Interviewer: The target is a STAS domain-containing protein from Nocardia, possibly just one domain of it: MSSSRELPEPSNRSSMRPMDSLSVLVQREDMRSTAICMGEIDCATADQLYSAVIGALIDHTTETVEIDLTGVTFFGAAGLRVLSRLHDTAQRHSKTVTVDRISPAVRRVLAITGLEQLRHTPVRDGRL

Our starting binder is a nanobody, numbered sequentially along its chain: EVQLVESGGGLVQAGGSLRLSCVASGITFGDDILAWYRQPPGNERDWVATIVGRLPIYADSVKGRFTVSRDNAKNTLYLQMNSLEPEDTATYYCWDYDNQIWGQGTLVTVSS

Predicted structure:
């Protein structure tokens, strides 16, 4: 239990509600924010990730949001869709989203789907 | 009951074009992450392209020649293949990542 840091408590998986399985902490530093994610990203928690990053991204002073996925223990198709939506939104606002730091679970999913480009805001190279 | 069915394969001369289709039954693609893979004769399956939402991503070997798209009203994934080369000869498979389902494949043979 992380009672002093606003982190979600470890939970019994047999009775856990999906939203209790992901925490997102946003830290701002000038024109960049970091969204630190811990837990599971699936269809039940993906909207929580999206909302947190969008909240940071639309701040008028923010130019870059980094998403730190090193604490992510599960990453499903819903997570890939959220990353795609976030890059779309960032591009429309002339801002950047990056995912430089990932767990092995996230790395495997990006590799088997061919979607490693979702780790960085797409550059104009014919892929978009 | 749940199936992905590829079609549109066949024999084509180098430099030619083919359009592959993958139709789902028993499920609705919706916003599923969909991909094309291919298996050249005697080799393992290779990734060709993936589409997530509206974002297509391609293997380096097919960039600029192949286009992946989806039509959710028809529950269909497409692969437009242009400027085909003999090295593109393979059985092409549709893959629905969300449901972990593969199609049965459609053979593409590119003659020189």
């Amino acid at each position: 239990m992380s009672s002093s840091r606003e982190l979600p408590e470890p939970s019994n998986r047999s009775s856990m509600r999906p939203m209790d399985s992901l925490s997102v902490l946003v830290q701002r530093e000038d024109m960049r924010s970091t969204a630190i994610c811990m837990g599971e990203i699936d269809c039940a928690t993906a909207d929580q990730l999206y909302s947190a990053v969008i909240g940071a991204l639309i701040d008028h002073t923010t130019e870059t949001v980094e998403i730190d996925l090193t604490g992510v223990t599960f990453f499903g198709a819903a997570g890939l869709r959220v990353l795609s939506r976030l890059h779309d939104t960032a591009q429309r606002h002339s801002k950047t989203v990056t995912v430089d730091r990932i767990s092995p679970a996230v790395r495997r999913v990006l590799a088997i789907t061919g979607l490693e480009q979702l780790r960085h805001t797409p550059v104009r190279d014919g892929r978009l | 009951e749940v199936q992905l069915v590829e079609s549109g394969g066949g024999l084509v001369q180098a430099g030619g074009s083919l359009r592959l289709s993958c139709v789902a039954s028993g499920i609705t693609f919706g916003d599923d992450i969909l991909a094309w893979y291919r298996q050249p004769p005697g080799n393992e399956r290779d990734w060709v392209a993936t589409i997530v939402g509206r974002l297509p991503i391609y293997a380096d070997s097919v960039k600029g020649r192949f286009t992946v798209s989806r039509d959710n009203a028809k529950n269909t994934l497409y692969l437009q293949m242009n400027s085909l080369e003999p090295e593109d000869t393979a059985t092409y498979y549709c893959w629905d990542y969300d449901n972990q389902i593969w199609g049965q494949g459609t053979l593409v043979t590119v003659s020189s």

Where does it sit?

Designer: On a mostly helical patch, with target A77, L80, R81 and S84 on one side and I112 through Q117 on the other. All structures and binding effects here are computed, not measured.

Interviewer: The first trial pairs T50S with I57L in CDR2. T50 hydrogen-bonds to the target's T113 backbone and touches L115, while I57 rests on L115 and Q117. What happens to the interaction?

Designer: It is predicted to loosen, with no reliable placement of the binder. Even these small shape changes may spoil the fit, though either could be responsible.

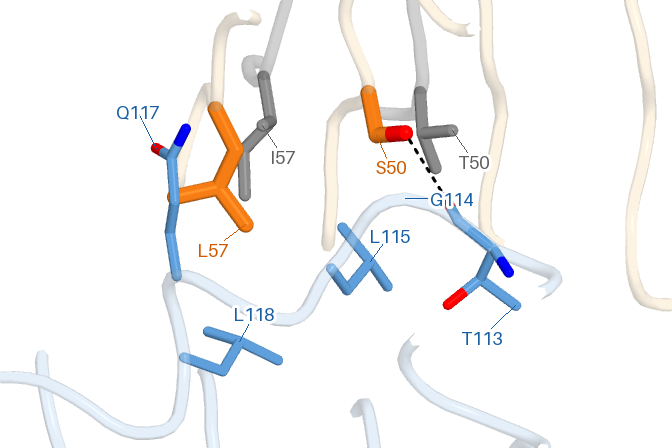
T50S and I57L near target T113, L115 and Q117, with old side chains gray, new ones orange and target residues blue. Here and below, any dashes link polar atoms that lie close in one sampled model; the description keeps to bonds found in a majority of the models.

Interviewer: D98 in CDR3 forms a salt bridge with target R81. Is D98E a gain-of-binding variant?

Designer: No, the predicted loss is large, and the pose becomes uncertain. The charge is unchanged, so the extra length may be awkward here.

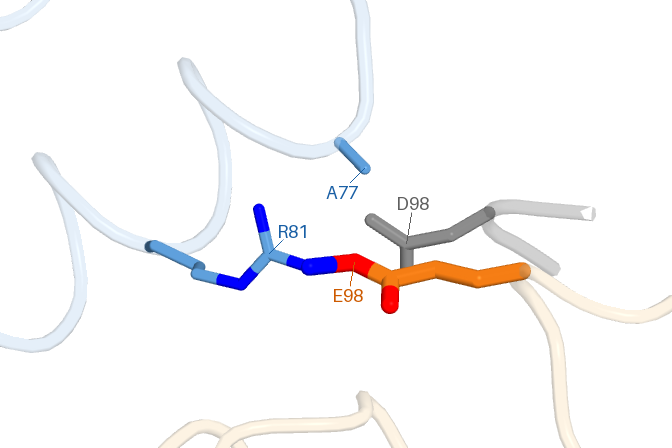
D98E with target A77 and R81.

Interviewer: In CDR2, V52 contacts target R81, S84 and L115, and L55 grazes S84, L118 and L128. Any benefit from V52L with L55N?

Designer: Yes, a large predicted benefit, making this the working design. L52 also reaches target L80, N55 hydrogen-bonds to S84, and framework W47 gains contact with T113. The longer leucine may fill hydrophobic space, but this trial cannot separate the mutations.

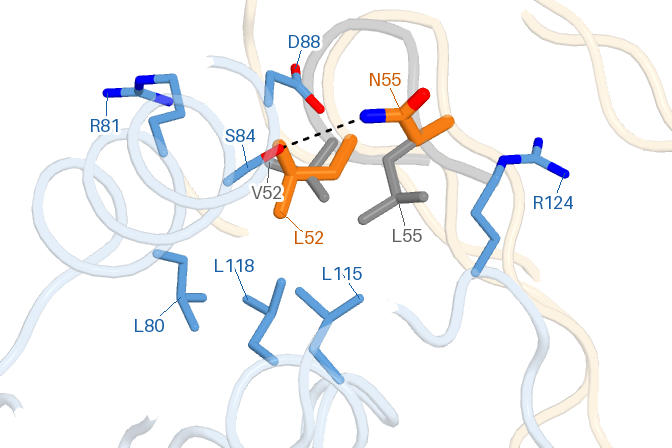
V52L and L55N with target L80, R81, S84 and L115.

Interviewer: T50 bonds to the target's T113 backbone, while Y58 has no steady contact. Does T50F with Y58Q bring stronger binding?

Designer: No, predicted binding weakens sharply, and no dependable pose emerges. Phenylalanine lacks the hydroxyl and may be too bulky, although Y58Q could contribute.

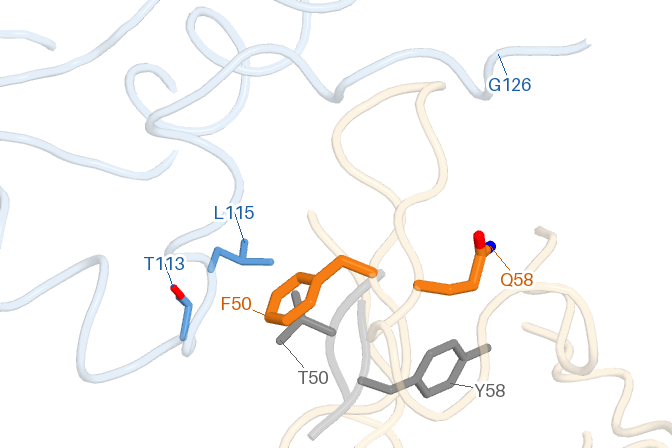
T50F and Y58Q with target T113, L115 and G126.

Interviewer: Say what N55L does, given that N55 hydrogen-bonds to target S84.

Designer: It tightens the modelled interaction and is kept. L55 only brushes target S84, Q117 and L118, and binder W95 loses contact with T113, so the contacts don't explain it. V52L is now the only change from the start, which credits it with the earlier gain.

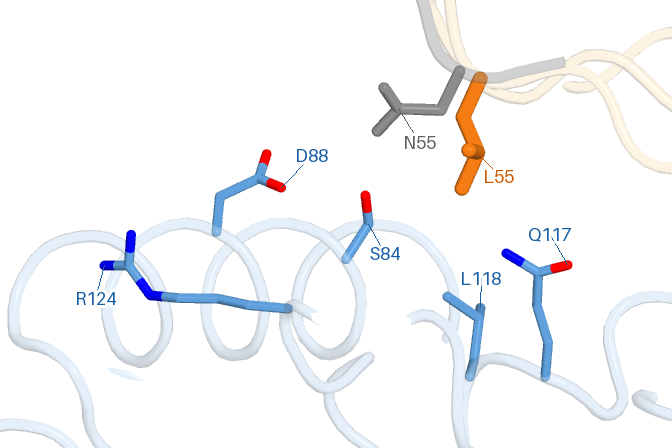
N55L with target S84, Q117 and L118.

Interviewer: I33 in CDR1 lies against target A77 and L80. Should I33R count as gaining binding?

Designer: No, it loses heavily in the prediction. The binder adopts a different pose, where R33 has no steady contact. A long, charged side chain probably suits that nonpolar patch poorly, especially near target R81.

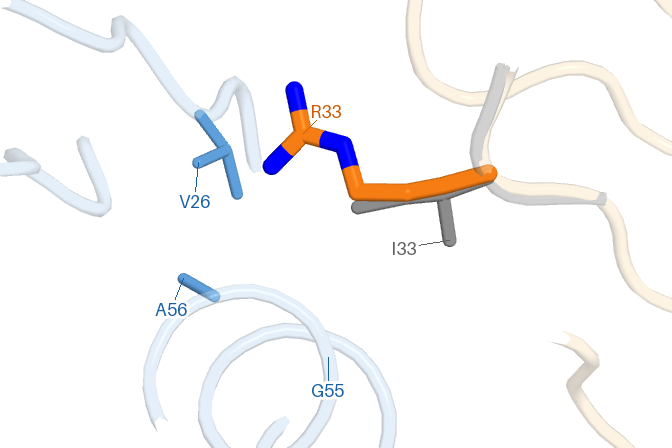
I33R with target V26, G55 and A56, the old binder overlaid on the new pose.

Interviewer: L55 sits lightly on the target, and Y97 in CDR3 covers target A77, L80 and T113. Does L55N with Y97V help?

Designer: No, it's a predicted liability. N55 has no steady contact and V97 keeps only T113, though binder D98 picks up A77. Valine probably cannot span the patch, but asparagine at 55 has already fared worse than leucine.

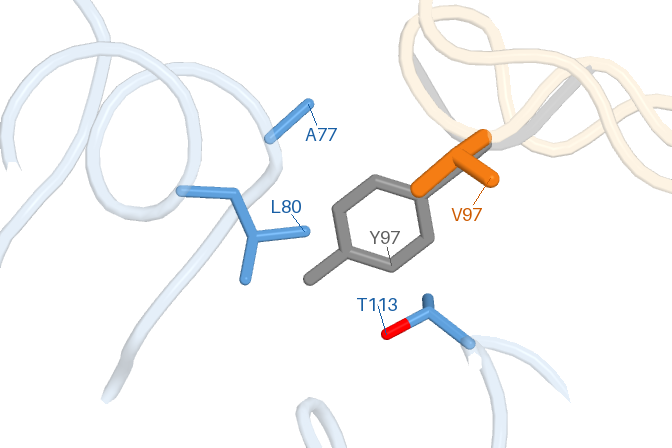
Y97V with target A77, L80 and T113.

Interviewer: D31 in CDR1 holds target R81 through a salt bridge, a backbone hydrogen bond and packing. Is binding stronger with D31G?

Designer: No, it is predicted to be much weaker, with no trustworthy pose. Glycine removes the acid that pairs with R81 and may also make the loop floppier.

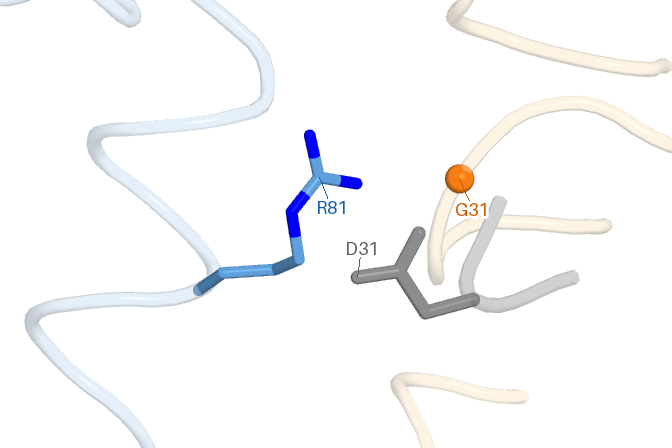
D31G with target R81, the variant overlaid on the earlier pose.

Interviewer: F29 in CDR1 has no steady contact, while L52 meets target L80, S84 and L115. What do F29L and L52V do?

Designer: They greatly loosen the computed interaction. L29 stays off the target. V52 gains R81 contact and a backbone hydrogen bond to S84, but loses L80. That fits the value of leucine's reach, though F29L may also disturb its loop.

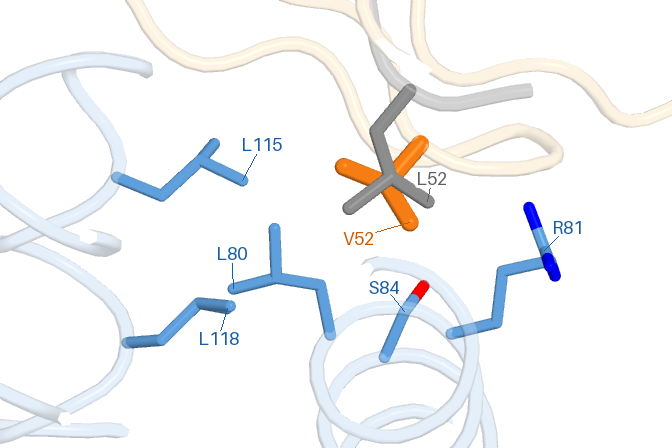
L52V with target L80, R81, S84 and L115.

Interviewer: P56 in CDR2 makes no steady contact, and Y97 lies on target A77, L80 and T113. Is P56T with Y97F a gain?

Designer: Yes, it gains predicted binding and becomes the working design. F97 adds target V109 and D98 touches A77, while L52 loses L115 and T56 has no lasting contact. Dropping the hydroxyl may let the ring settle into nonpolar surroundings, but P56T could help through loop shape.

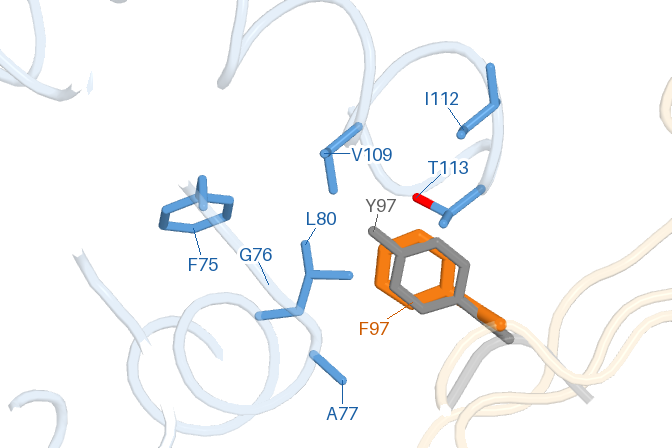
Y97F with target A77, L80, V109 and T113.

Interviewer: F97 now spans that patch, and R54 in CDR2 has no steady partner. Any benefit from R54P with F97L?

Designer: None, the pair is a liability in the model. L97 retains only target A77, and P54 stays out of contact. As with valine, the smaller side chain seems to cover too little, though proline may also strain CDR2.

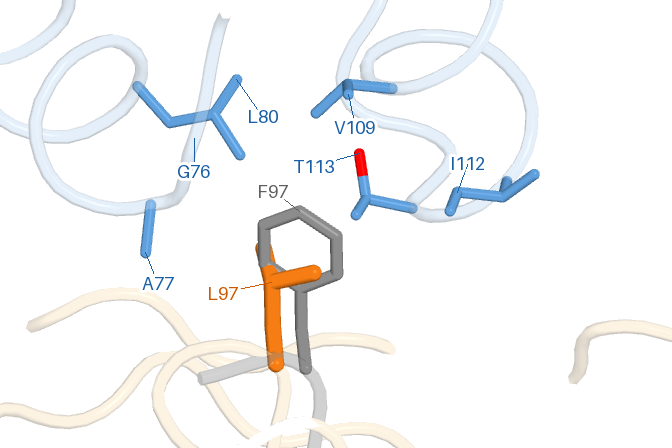
F97L with target A77, L80, V109 and T113.

Interviewer: I57 touches target Q117, and D98 touches A77 while pairing with R81. Does I57Q with D98E bind more strongly than the working design?

Designer: No, predicted binding weakens. Q57 adds target L115, binder L55 settles against L118, and E98 keeps both aspartate contacts. Glutamate can therefore form the bridge in this background, and the contacts don't explain the loss.

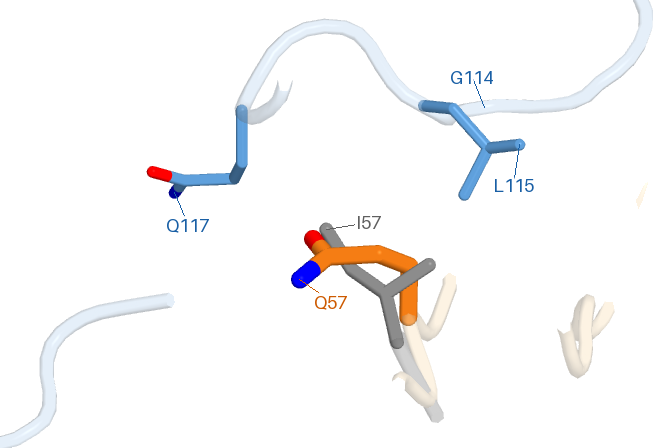
I57Q with target G114, L115 and Q117.

Interviewer: And what does I57L alone do, replacing that isoleucine against target Q117?

Designer: It loosens the predicted interaction, even though L57 keeps Q117 and both it and L52 gain target L115. More contact need not mean a better fit, and leucine's branching may sit poorly here.

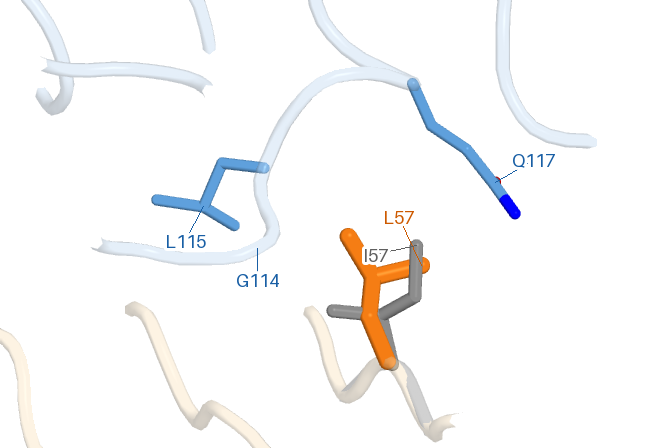
I57L with target G114, L115 and Q117.

Interviewer: I33 rests on target A77 and L80, and D98 meets A77 and R81. Does I33F with D98W gain binding?

Designer: No, the computed loss is large, and the binder cannot be placed with confidence. The rings may crowd the area around A77, and tryptophan cannot form the salt bridge. Their shares are unknown.

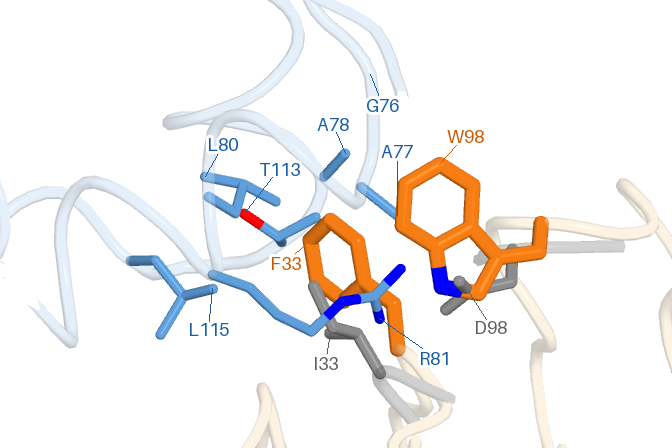
I33F and D98W with target A77, L80 and R81, the variant overlaid on the earlier pose.

Interviewer: Is there a benefit from I57F with D98P, replacing the side chains that meet target Q117 and R81?

Designer: No, they're a major predicted liability. F57 touches target L115 and Q117, P98 keeps A77 but loses the salt bridge, and binder L52 trades L80 for R81. The missing charge is a likely cause, perhaps alongside the bulk at 57.

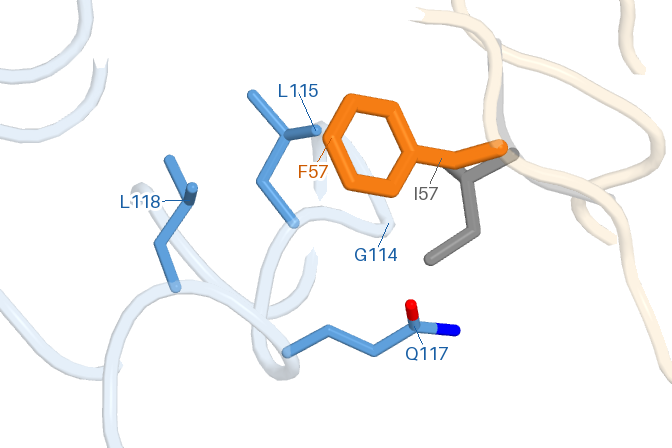
I57F with target L115, Q117 and L118.

Interviewer: D31 pairs with target R81, and L55 skims L115, Q117 and L118. Does D31N with L55F strengthen binding?

Designer: No, it is expected to weaken. N31 keeps the backbone bond and packing but loses the salt bridge, and F55 only grazes target S84, Q117, R127 and L128. Binder R54 gains a bridge to target D88, L52 touches R81 and F97 reaches I112, apparently without compensating. The charge at 31 probably matters, though it isn't isolated.

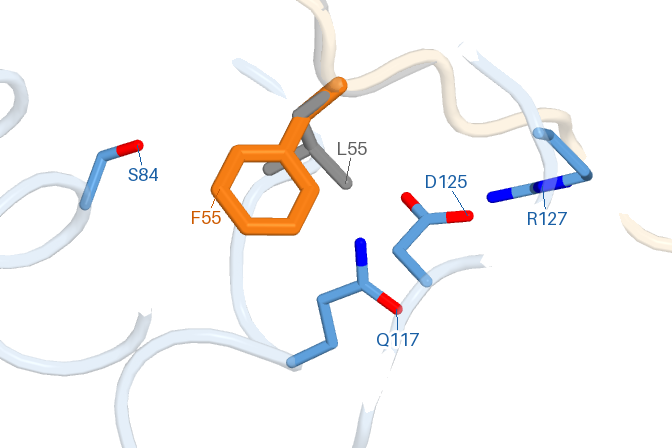
L55F with target S84, Q117 and R127.

Interviewer: T28 in CDR1 has no steady target contact. Say what T28I does.

Designer: Nothing notable; the predicted interaction holds. I28 also stays clear of the target, which probably explains it. The working design keeps threonine.

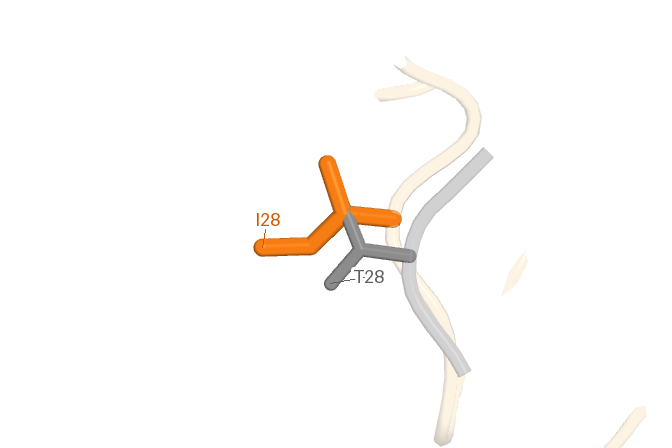
T28I, with no target residue close enough to draw.

Interviewer: I57 leans on target Q117, while Q100 in CDR3 has no steady contact. Is I57S with Q100D a gain-of-binding variant?

Designer: Yes, it gains binding in the prediction, and both are kept. S57 hydrogen-bonds to the target's G114 backbone, binder T56 makes a backbone bond to Q117, and L52 regains L115. A small polar residue may let CDR2 settle closer. D100 has no steady contact, but its contribution cannot be excluded.

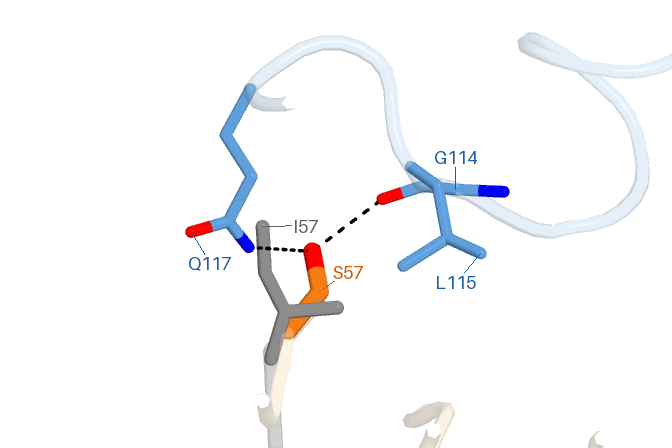
I57S with target G114, L115 and Q117.

Interviewer: Which design comes out best overall?

Designer: That one, carrying V52L, P56T, I57S, Y97F and Q100D. It has a confidently modelled interface and is predicted to bind far better than the start: EVQLVESGGGLVQAGGSLRLSCVASGITFGDDILAWYRQPPGNERDWVATILGRLTSYADSVKGRFTVSRDNAKNTLYLQMNSLEPEDTATYYCWDFDNDIWGQGTLVTVSS

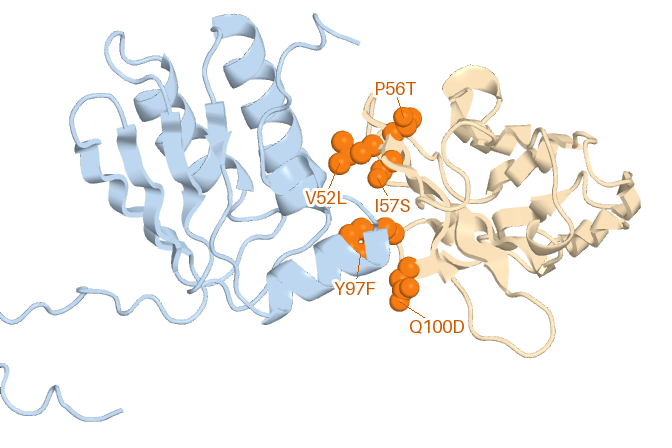
The final complex, with the target pale blue, the binder pale orange and side chains that differ from the start as orange spheres.

Interviewer: So what does this target want from a binder?

Designer: The predictions favor short acids at binder positions 31 and 98, both pairing with target R81. They favor well-fitted hydrophobes around target L80: isoleucine at 33, leucine at 52, and phenylalanine at 97, which also reaches V109. Leucine beats asparagine at 55, despite its light contact.

Along the target's I112 to G114 backbone, they favor hydrogen-bonding partners: Y37, W47, T50 and S57, with W95 resting on I112 and T56 bonding to Q117 nearby. Y37, W47 and W95 are never varied, so their support comes from the modelled structure alone.

Avoid removing or lengthening the acids, putting charge at 33, or swapping isoleucine for leucine at 57. On the less certain evidence of paired mutations, also avoid rings at 33, 50 or 57, and smaller side chains at 52 or 97.